Student: The target is a DUF302 domain-containing protein from Chromatiales: MLIEKKSPYDLETTCQRLTEAVKANGFGVLHVHDIKNTLEGKGIPFDPACRVFEVCNPKRAKEVLTIQISLANALPCRIAVYERDGGIIVSMMSPASILNVLSDDQTLAEIATSVEASMVTMIDQAIA

The starting nanobody, numbered straight along its chain, is: EVQLVESGGGLVQAGGSLRLSCVASGITISDDIMAWYRQPPGNERDWVATINGDSTYYADSVKGRFTVSRDNAKNTLYLQMNSLEPEDTATYYCWDQEGVIWGQGTLVTVSS

Here is the predicted structure of the unmutated complex.
């Protein structure tokens, strides 16, 4: 399930606000991928801005990986910020939806629900 | 059972003040990340303020007018709302990140 919200701010402001919101909610930003910059640096034209934030709560990551190490393929959590139709979109895949595909474990489902709620809050703060 | 109970809402004239309370039971909130949201009539729930330890964060629309705070001895989250405007009319909810739990809400109506 994809969660998308429109930002009233430009790309740089949205990204700065998202970075602060991630910190405010007890997560860290591990890396930001600037996809447009990467593609154009390799000689491939790409018009829309597109940035992907890798966000992590180390305690939650340890809990998840301790239960099922193969979920390393689904971590860290990602929030994308990109241009679409003249506006800025902040979006993420639902961690709860992803985990339901990968596991039946109830403890993992509870963790994913908590992480999802925190990430929705980060997006809400970034675009507030 | 874990519960968050908001109170302190009511009818107030523009320019007035209210203090909302959110009393937690069944959970200790002293180290939790907590937030206030509001839902204007006919609209989606909007983020208002967050408290994380000693740090506080505010939506631009309320910055300088609202203050979030916490009393650990009373296990209570507060929202002091000053210089209220009709656009602040909403049901206000508190939220606790650790418990992943919402309160039932308290209605604030600001008349012009």
């Amino acid at each position: 399930m994809l969660i998308e919200k429109k930002s009233p701010y430009d790309l740089e402001t949205t990204c700065q606000r998202l970075t602060e919101a991630v910190k405010a909610n007890g997560f860290g930003v591990l890396h930001v991928h600037d996809i447009k910059n990467t593609l154009e640096g390799k000689g491939i034209p790409f018009d829309p801005a597109c940035r992907v934030f890798e966000v992590c709560n180390p305690k939650r990551a340890k809990e998840v990986l301790t239960i099922q190490i193969s979920l390393a393929n689904a971590l860290p959590c990602r929030i994308a910020v990109y241009e679409r139709d003249g506006g800025i979109i902040v979006s993420m895949m639902s961690p709860a939806s992803i985990l339901n595909v990968l596991s039946d474990d109830q403890t993992l489902a509870e963790i994913a629900t908590s992480v999802e709620a925190s990430m929705v809050t980060m997006i809400d703060q970034a675009i507030a | 059972e874990v519960q968050l109970v908001e109170s302190g809402g009511g009818l107030v004239q523009a320019g007035g003040s209210l203090r909302l309370s959110c009393v937690a039971s069944g959970i200790t909130i002293s180290d939790d990340i907590m937030a206030w949201y509001r839902q204007p009539p006919g609209n989606e729930r909007d983020w208002v303020a967050t408290i994380n330890g000693d740090s506080t964060y505010y939506a631009d629309s309320v910055k300088g007018r609202f203050t979030v705070s916490r009393d650990n001895a009373k296990n209570t989250l507060y929202l002091q709302m000053n210089s209220l405007e009709p656009e602040d009319t909403a049901t206000y909810y508190c939220w606790d990140q650790e418990g992943v739990i919402w309160g039932q809400g308290t209605l604030v109506t600001v008349s012009s």

Tutor: Everything said here about structures and binding comes from computation rather than measurement.

Student: Assume Y57F were introduced in the binder's CDR2. Is binding predicted to drop?

Tutor: The starting design, our reference, has no reliably placed complex, so Y57 has no contacts we can trust. Yes, binding is predicted to drop. Removing the tyrosine hydroxyl leaves the placement unresolved, and we keep the reference.

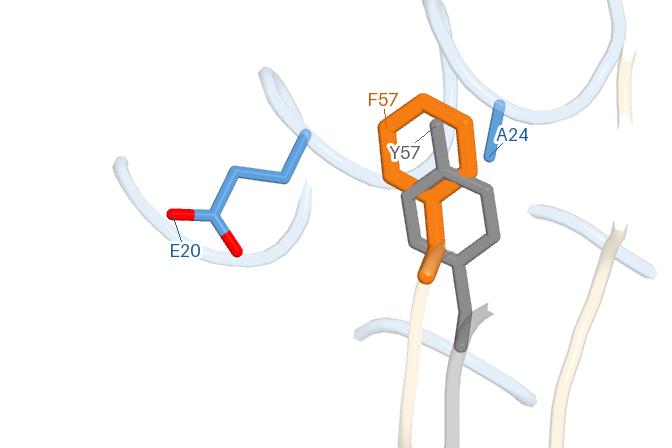
Binder mutation Y57F near target E20 and A24, with the old side chain gray, the new one orange and target residues blue. These views use one predicted model apiece and draw its polar contacts as dashes; some don't hold up in repeat predictions, and the text doesn't count them.

Student: Say we engineered N52D into CDR2, where N52 has no established partner. Gain, loss, or no real change?

Tutor: A predicted loss. Aspartate keeps roughly the shape of asparagine and adds a negative charge, but the binder still finds no definite position.

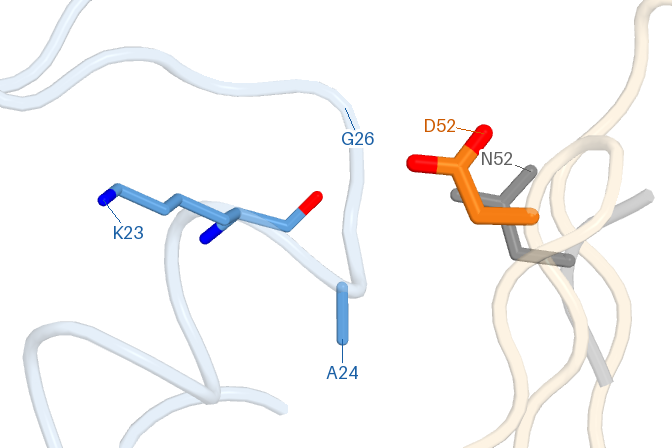
N52D with target K23, A24 and G26.

Student: Could I33N/E98D, at unplaced residues in CDR1 and CDR3, boost affinity?

Tutor: No, the pair is predicted to reduce it. One mutation makes a hydrophobic site polar and the other shortens an acidic side chain. The complex stays uncertain, and their effects can't be separated.

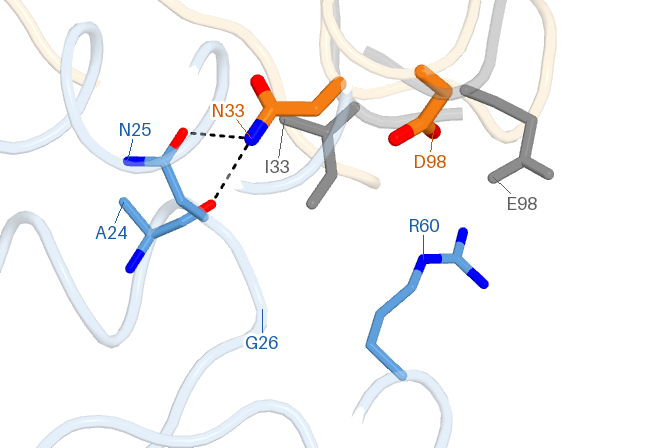
I33N/E98D with target A24, N25, G26 and R60.

Student: Is I33R, at that same CDR1 site, harmful or helpful?

Tutor: Harmful, by prediction. A long, positively charged side chain replaces a compact hydrophobic one, and no dependable contacts emerge to explain the decline.

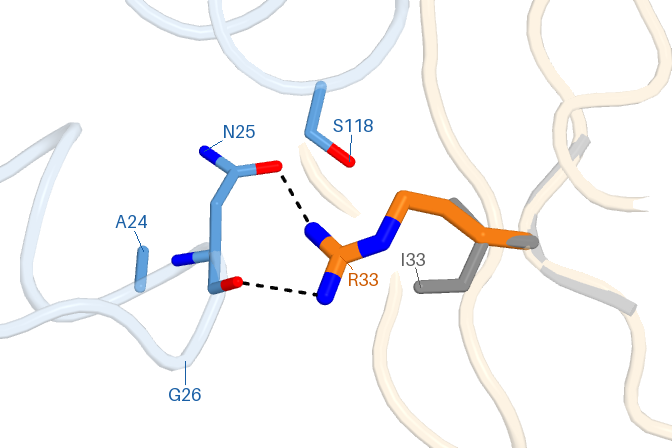
I33R with target A24, N25, G26 and S118, the old binder laid onto the new pose.

Student: Assume A59F were introduced at the end of CDR2, where the alanine's neighbors on the target are unknown. Is binding expected to drop?

Tutor: Yes, it's expected to drop. Phenylalanine offers much more surface to bury, but the model finds no convincing home for it.

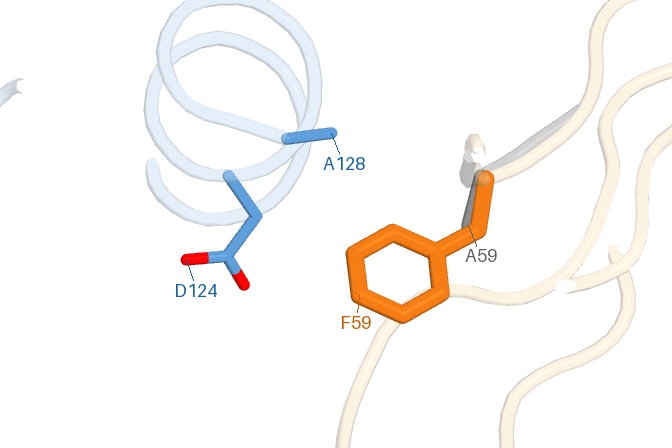
A59F with target D124 and A128, the old binder laid onto the new pose.

Student: Say we engineered N52H/Y57I, changing two CDR2 residues without known contacts. Gain, loss, or no real change?

Tutor: A computed loss. Position 52 acquires a ring and position 57 gives one up. The docking remains doubtful, and neither mutation can be singled out.

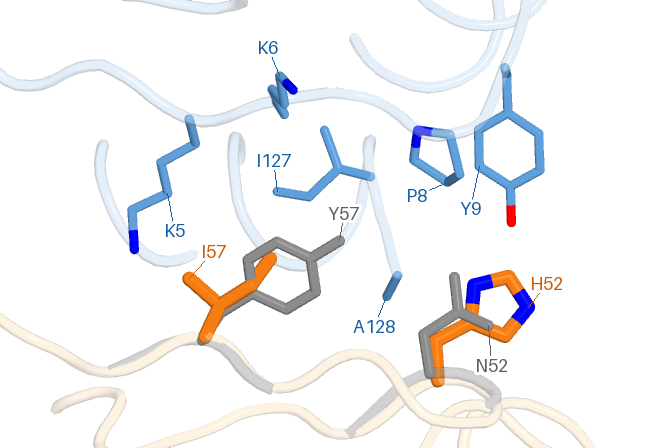
N52H/Y57I with target K5, K6, P8, Y9, I127 and A128, the old binder laid onto the new pose.

Student: Could N52Q alone boost binding?

Tutor: No, it's predicted to reduce binding. Glutamine carries the same amide one carbon farther out, but with neither version firmly placed, I can't tie that to a particular hydrogen bond.

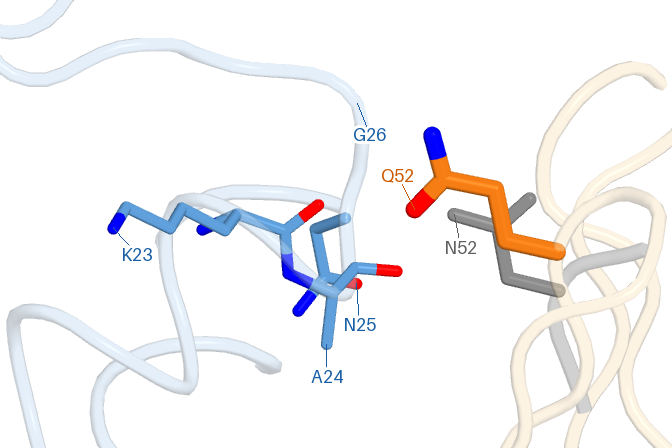
N52Q with target K23, A24, N25 and G26.

Student: Is V100L, at a CDR3 valine with no assigned partner, harmful or helpful?

Tutor: Harmful, in the model. Leucine stays hydrophobic while reaching farther, and the binder's orientation is still unsettled.

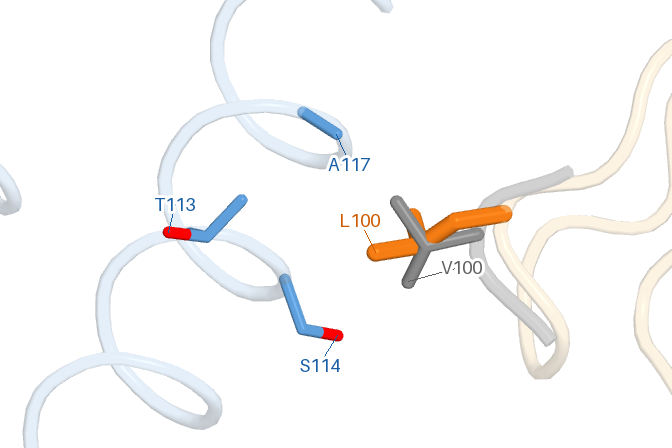
V100L with target T113, S114 and A117.

Student: Assume E98W were introduced, replacing the unplaced CDR3 glutamate. Is binding predicted to drop?

Tutor: Yes, it's predicted to drop. Large aromatic rings often anchor interfaces, but trading a charge for one here produces no credible complex.

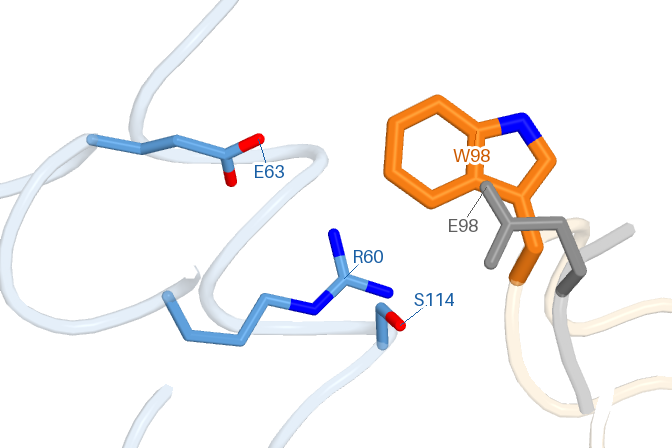
E98W with target R60, E63 and S114.

Student: Say we engineered I33G/Y57K, again with no contacts to go on. Gain, loss, or no real change?

Tutor: A predicted loss. The pair removes one side chain and swaps an aromatic ring for a flexible positive charge, without settling where the binder sits. The starting design remains the reference.

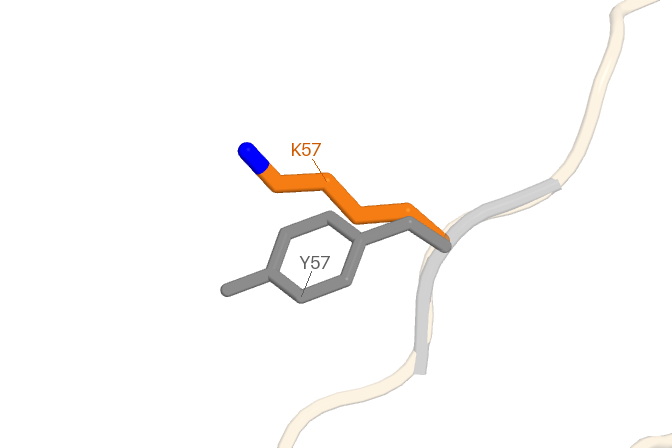
Y57K, the old binder laid onto the new pose, with no target residue close enough to draw.

Student: Could T50L boost affinity? T50 begins CDR2 and has no established contact.

Tutor: Yes, predicted binding improves greatly. The complex now has a well-defined arrangement, with L50 resting against A24 in a target helix. Alanine's small methyl group lets a neighbor come close, and leucine is longer and more hydrophobic than threonine, so it plausibly fills that space and seats the binder. This variant becomes the reference.

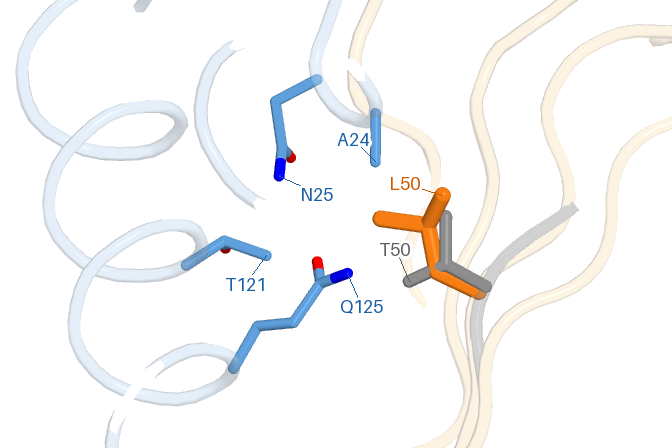
T50L with target A24, N25, T121 and Q125.

Student: Is L50F, replacing the leucine against target A24, harmful or helpful?

Tutor: Very harmful, by prediction. The binder loses its defined placement. Phenylalanine is hydrophobic too, so that property alone seems insufficient: its rigid, flat ring may not fit where a branched aliphatic chain does. L50 stays.

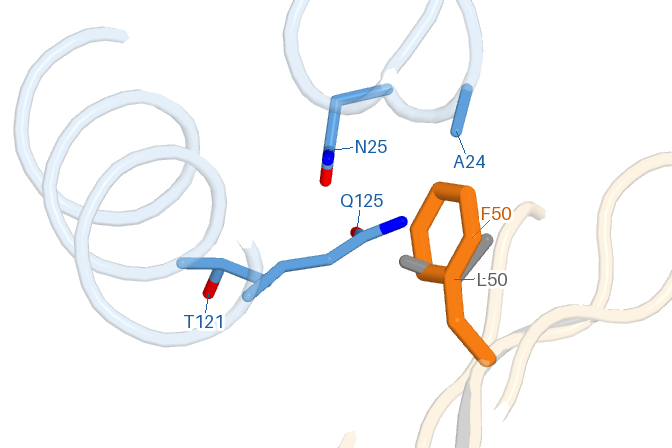
L50F with target A24, N25, T121 and Q125, the variant laid onto the earlier design's pose.

Student: Assume Y57Q/Q97T were introduced. Is binding predicted to drop?

Tutor: In the reference, Y57 lies against target A24, while Q97 in CDR3 hydrogen-bonds to the backbone of target N25 and touches S118. With both mutations, binding is predicted to rise.

Q57 keeps the A24 contact. T97 gives up the N25 bond, still touches S118, adds T121, and hydrogen-bonds through its own backbone to target S114. Elsewhere, binder L50 meets N25, W95 hydrogen-bonds to T121, and V100 reaches T113. Binder Y37 and D60 lose their hydrogen bonds to target T121 and Y9, and binder A59 leaves A128.

The smaller side chains may let CDR3 settle along the helix running from T113 to Q125, though this variant can't assign the credit to either mutation. Both carry forward into the new reference.

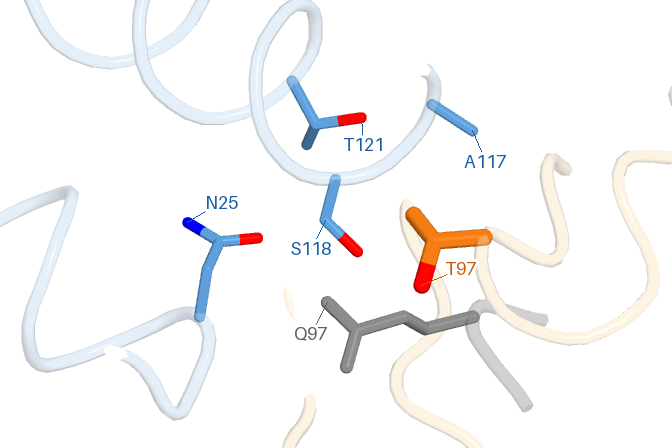
Q97T with target N25, A117, S118 and T121.

Student: Say we engineered T97P, at the threonine that bonds to target S114 and touches S118 and T121. Gain, loss, or no real change?

Tutor: A predicted gain. P97 exchanges those contacts for packing against target A117, and the backbone of neighboring binder E98 takes over the hydrogen bond to S114. L50 no longer touches target N25. Proline restricts the backbone and offers a small nonpolar ring, so it may hold CDR3 in a useful shape while covering the alanine. This is now the reference.

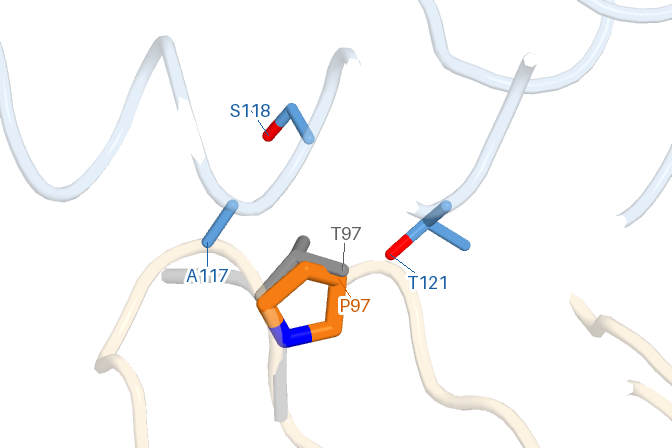
T97P with target A117, S118 and T121.

Student: Could V100I boost binding?

Tutor: V100 sits against target T113, S114 and A117. No, the mutation is predicted to reduce binding. I100 keeps T113 and S114 but loses A117. The extra carbon may prevent a snug fit against the helix. Leucine also fared worse here, though in a design without reliable placement. We keep valine.

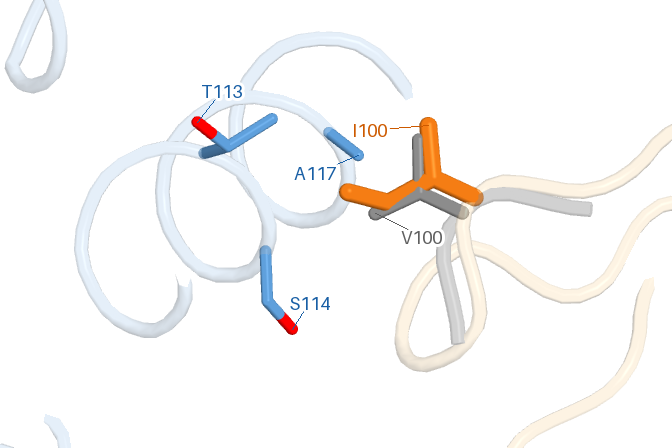
V100I with target T113, S114 and A117.

Student: Is L50T/P97Q harmful or helpful? Those residues cover target A24 and A117, respectively.

Tutor: Very harmful, as modelled, and the complex becomes uncertain again. Both alanines lose a nonpolar partner. What remains is the starting sequence plus Y57Q, so Q57 alone doesn't secure the placement. An earlier reference was well placed with L50 and Q97, which suggests losing leucine matters greatly, although this pair doesn't isolate it.

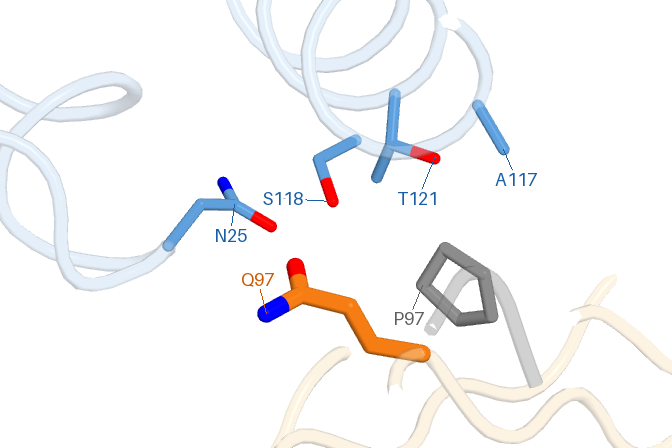
P97Q with target N25, A117, S118 and T121.

Student: Assume L50H/P97Q were introduced, replacing the same partners of A24 and A117. Is binding predicted to drop?

Tutor: Yes, it's predicted to drop sharply, with no trustworthy arrangement left. Histidine has more bulk than threonine but doesn't rescue the design. Its flat, polar ring may be a poor substitute for leucine, though the loss of proline could contribute too. The reference stands.

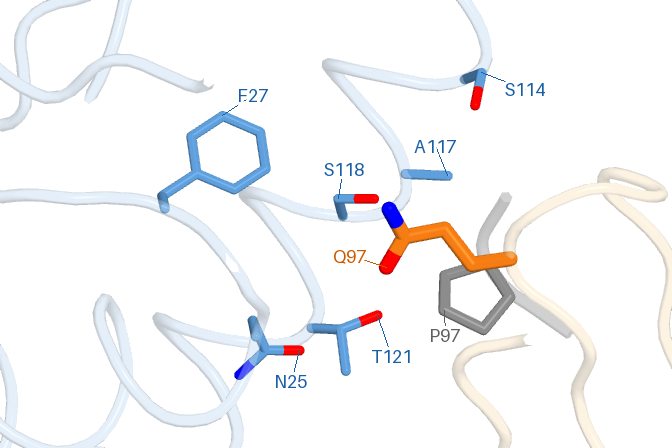
P97Q with target N25, F27, S114, A117, S118 and T121, the variant laid onto the earlier design's pose.

Student: Say we engineered N52R/E98R. Gain, loss, or no real change?

Tutor: N52 hydrogen-bonds to the backbone of target A24, and E98 uses its own backbone to bond to target S114. Replacing them gives a large predicted loss, and the binder can no longer be placed reliably. Arginine may be too long to reproduce asparagine's close approach. At 98, a backbone bond could survive in principle, but the added bulk and reversed charge might disturb the loop. Either mutation, or both, could be responsible.

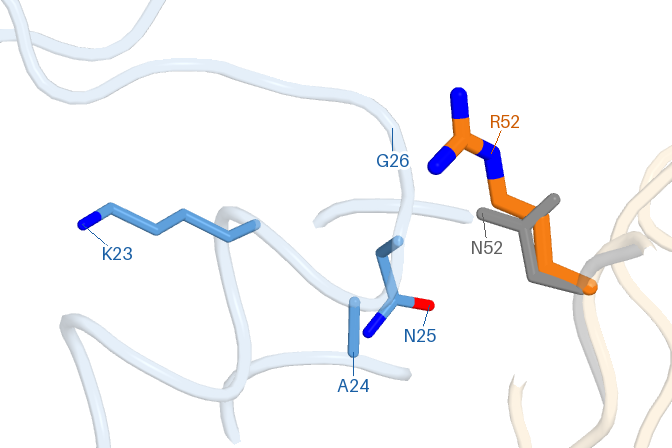
N52R with target K23, A24, N25 and G26, the variant laid onto the earlier design's pose.

Student: Which design comes out best overall?

Tutor: The one carrying T50L/Y57Q/Q97P, with proline reached by way of threonine. It has a confidently modelled interface and far better predicted binding than the start. Its sequence is: EVQLVESGGGLVQAGGSLRLSCVASGITISDDIMAWYRQPPGNERDWVALINGDSTQYADSVKGRFTVSRDNAKNTLYLQMNSLEPEDTATYYCWDPEGVIWGQGTLVTVSS

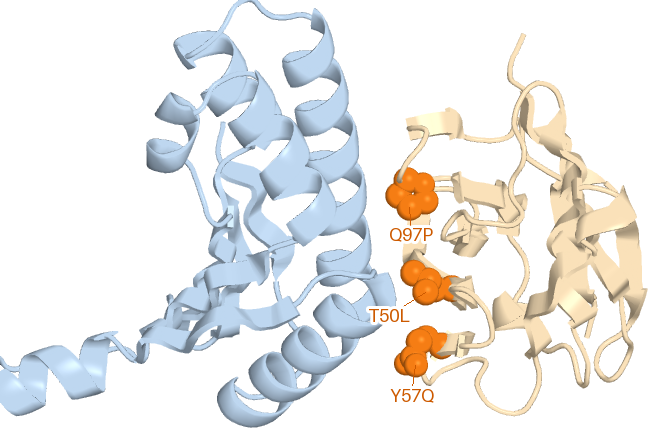
The whole final complex, with the target pale blue, the binder pale orange and side chains that differ from the start as orange spheres.

Student: So what does this target want from a binder?

Tutor: The predictions favor close, modestly sized partners for two helical patches. At target A24, they favor leucine at binder position 50, the clearest single improvement. Around it, Q57 also touches A24, the short amide of N52 bonds to that residue's backbone, and I33 rests against target N25.

On the other helix, they favor compact nonpolar residues in CDR3: proline at 97 against target A117, and valine at 100 across T113, S114 and A117. Binder W95 also covers A117 and hydrogen-bonds to T121, while E98's backbone bonds to S114.

The framework completes the modelled interface. Binder Y37 packs against and hydrogen-bonds to target D124, W47 lies across D124, Q125 and A128, and D60 forms a salt bridge with target R17. Those three residues and W95 are never varied, so their importance is inferred from contacts alone.

The predictions argue against threonine or phenylalanine at 50, histidine there combined with glutamine at 97, enlarging V100, and placing arginines at 52 and 98 together. They favor side chains shaped to fit around the target's two alanines over extra bulk.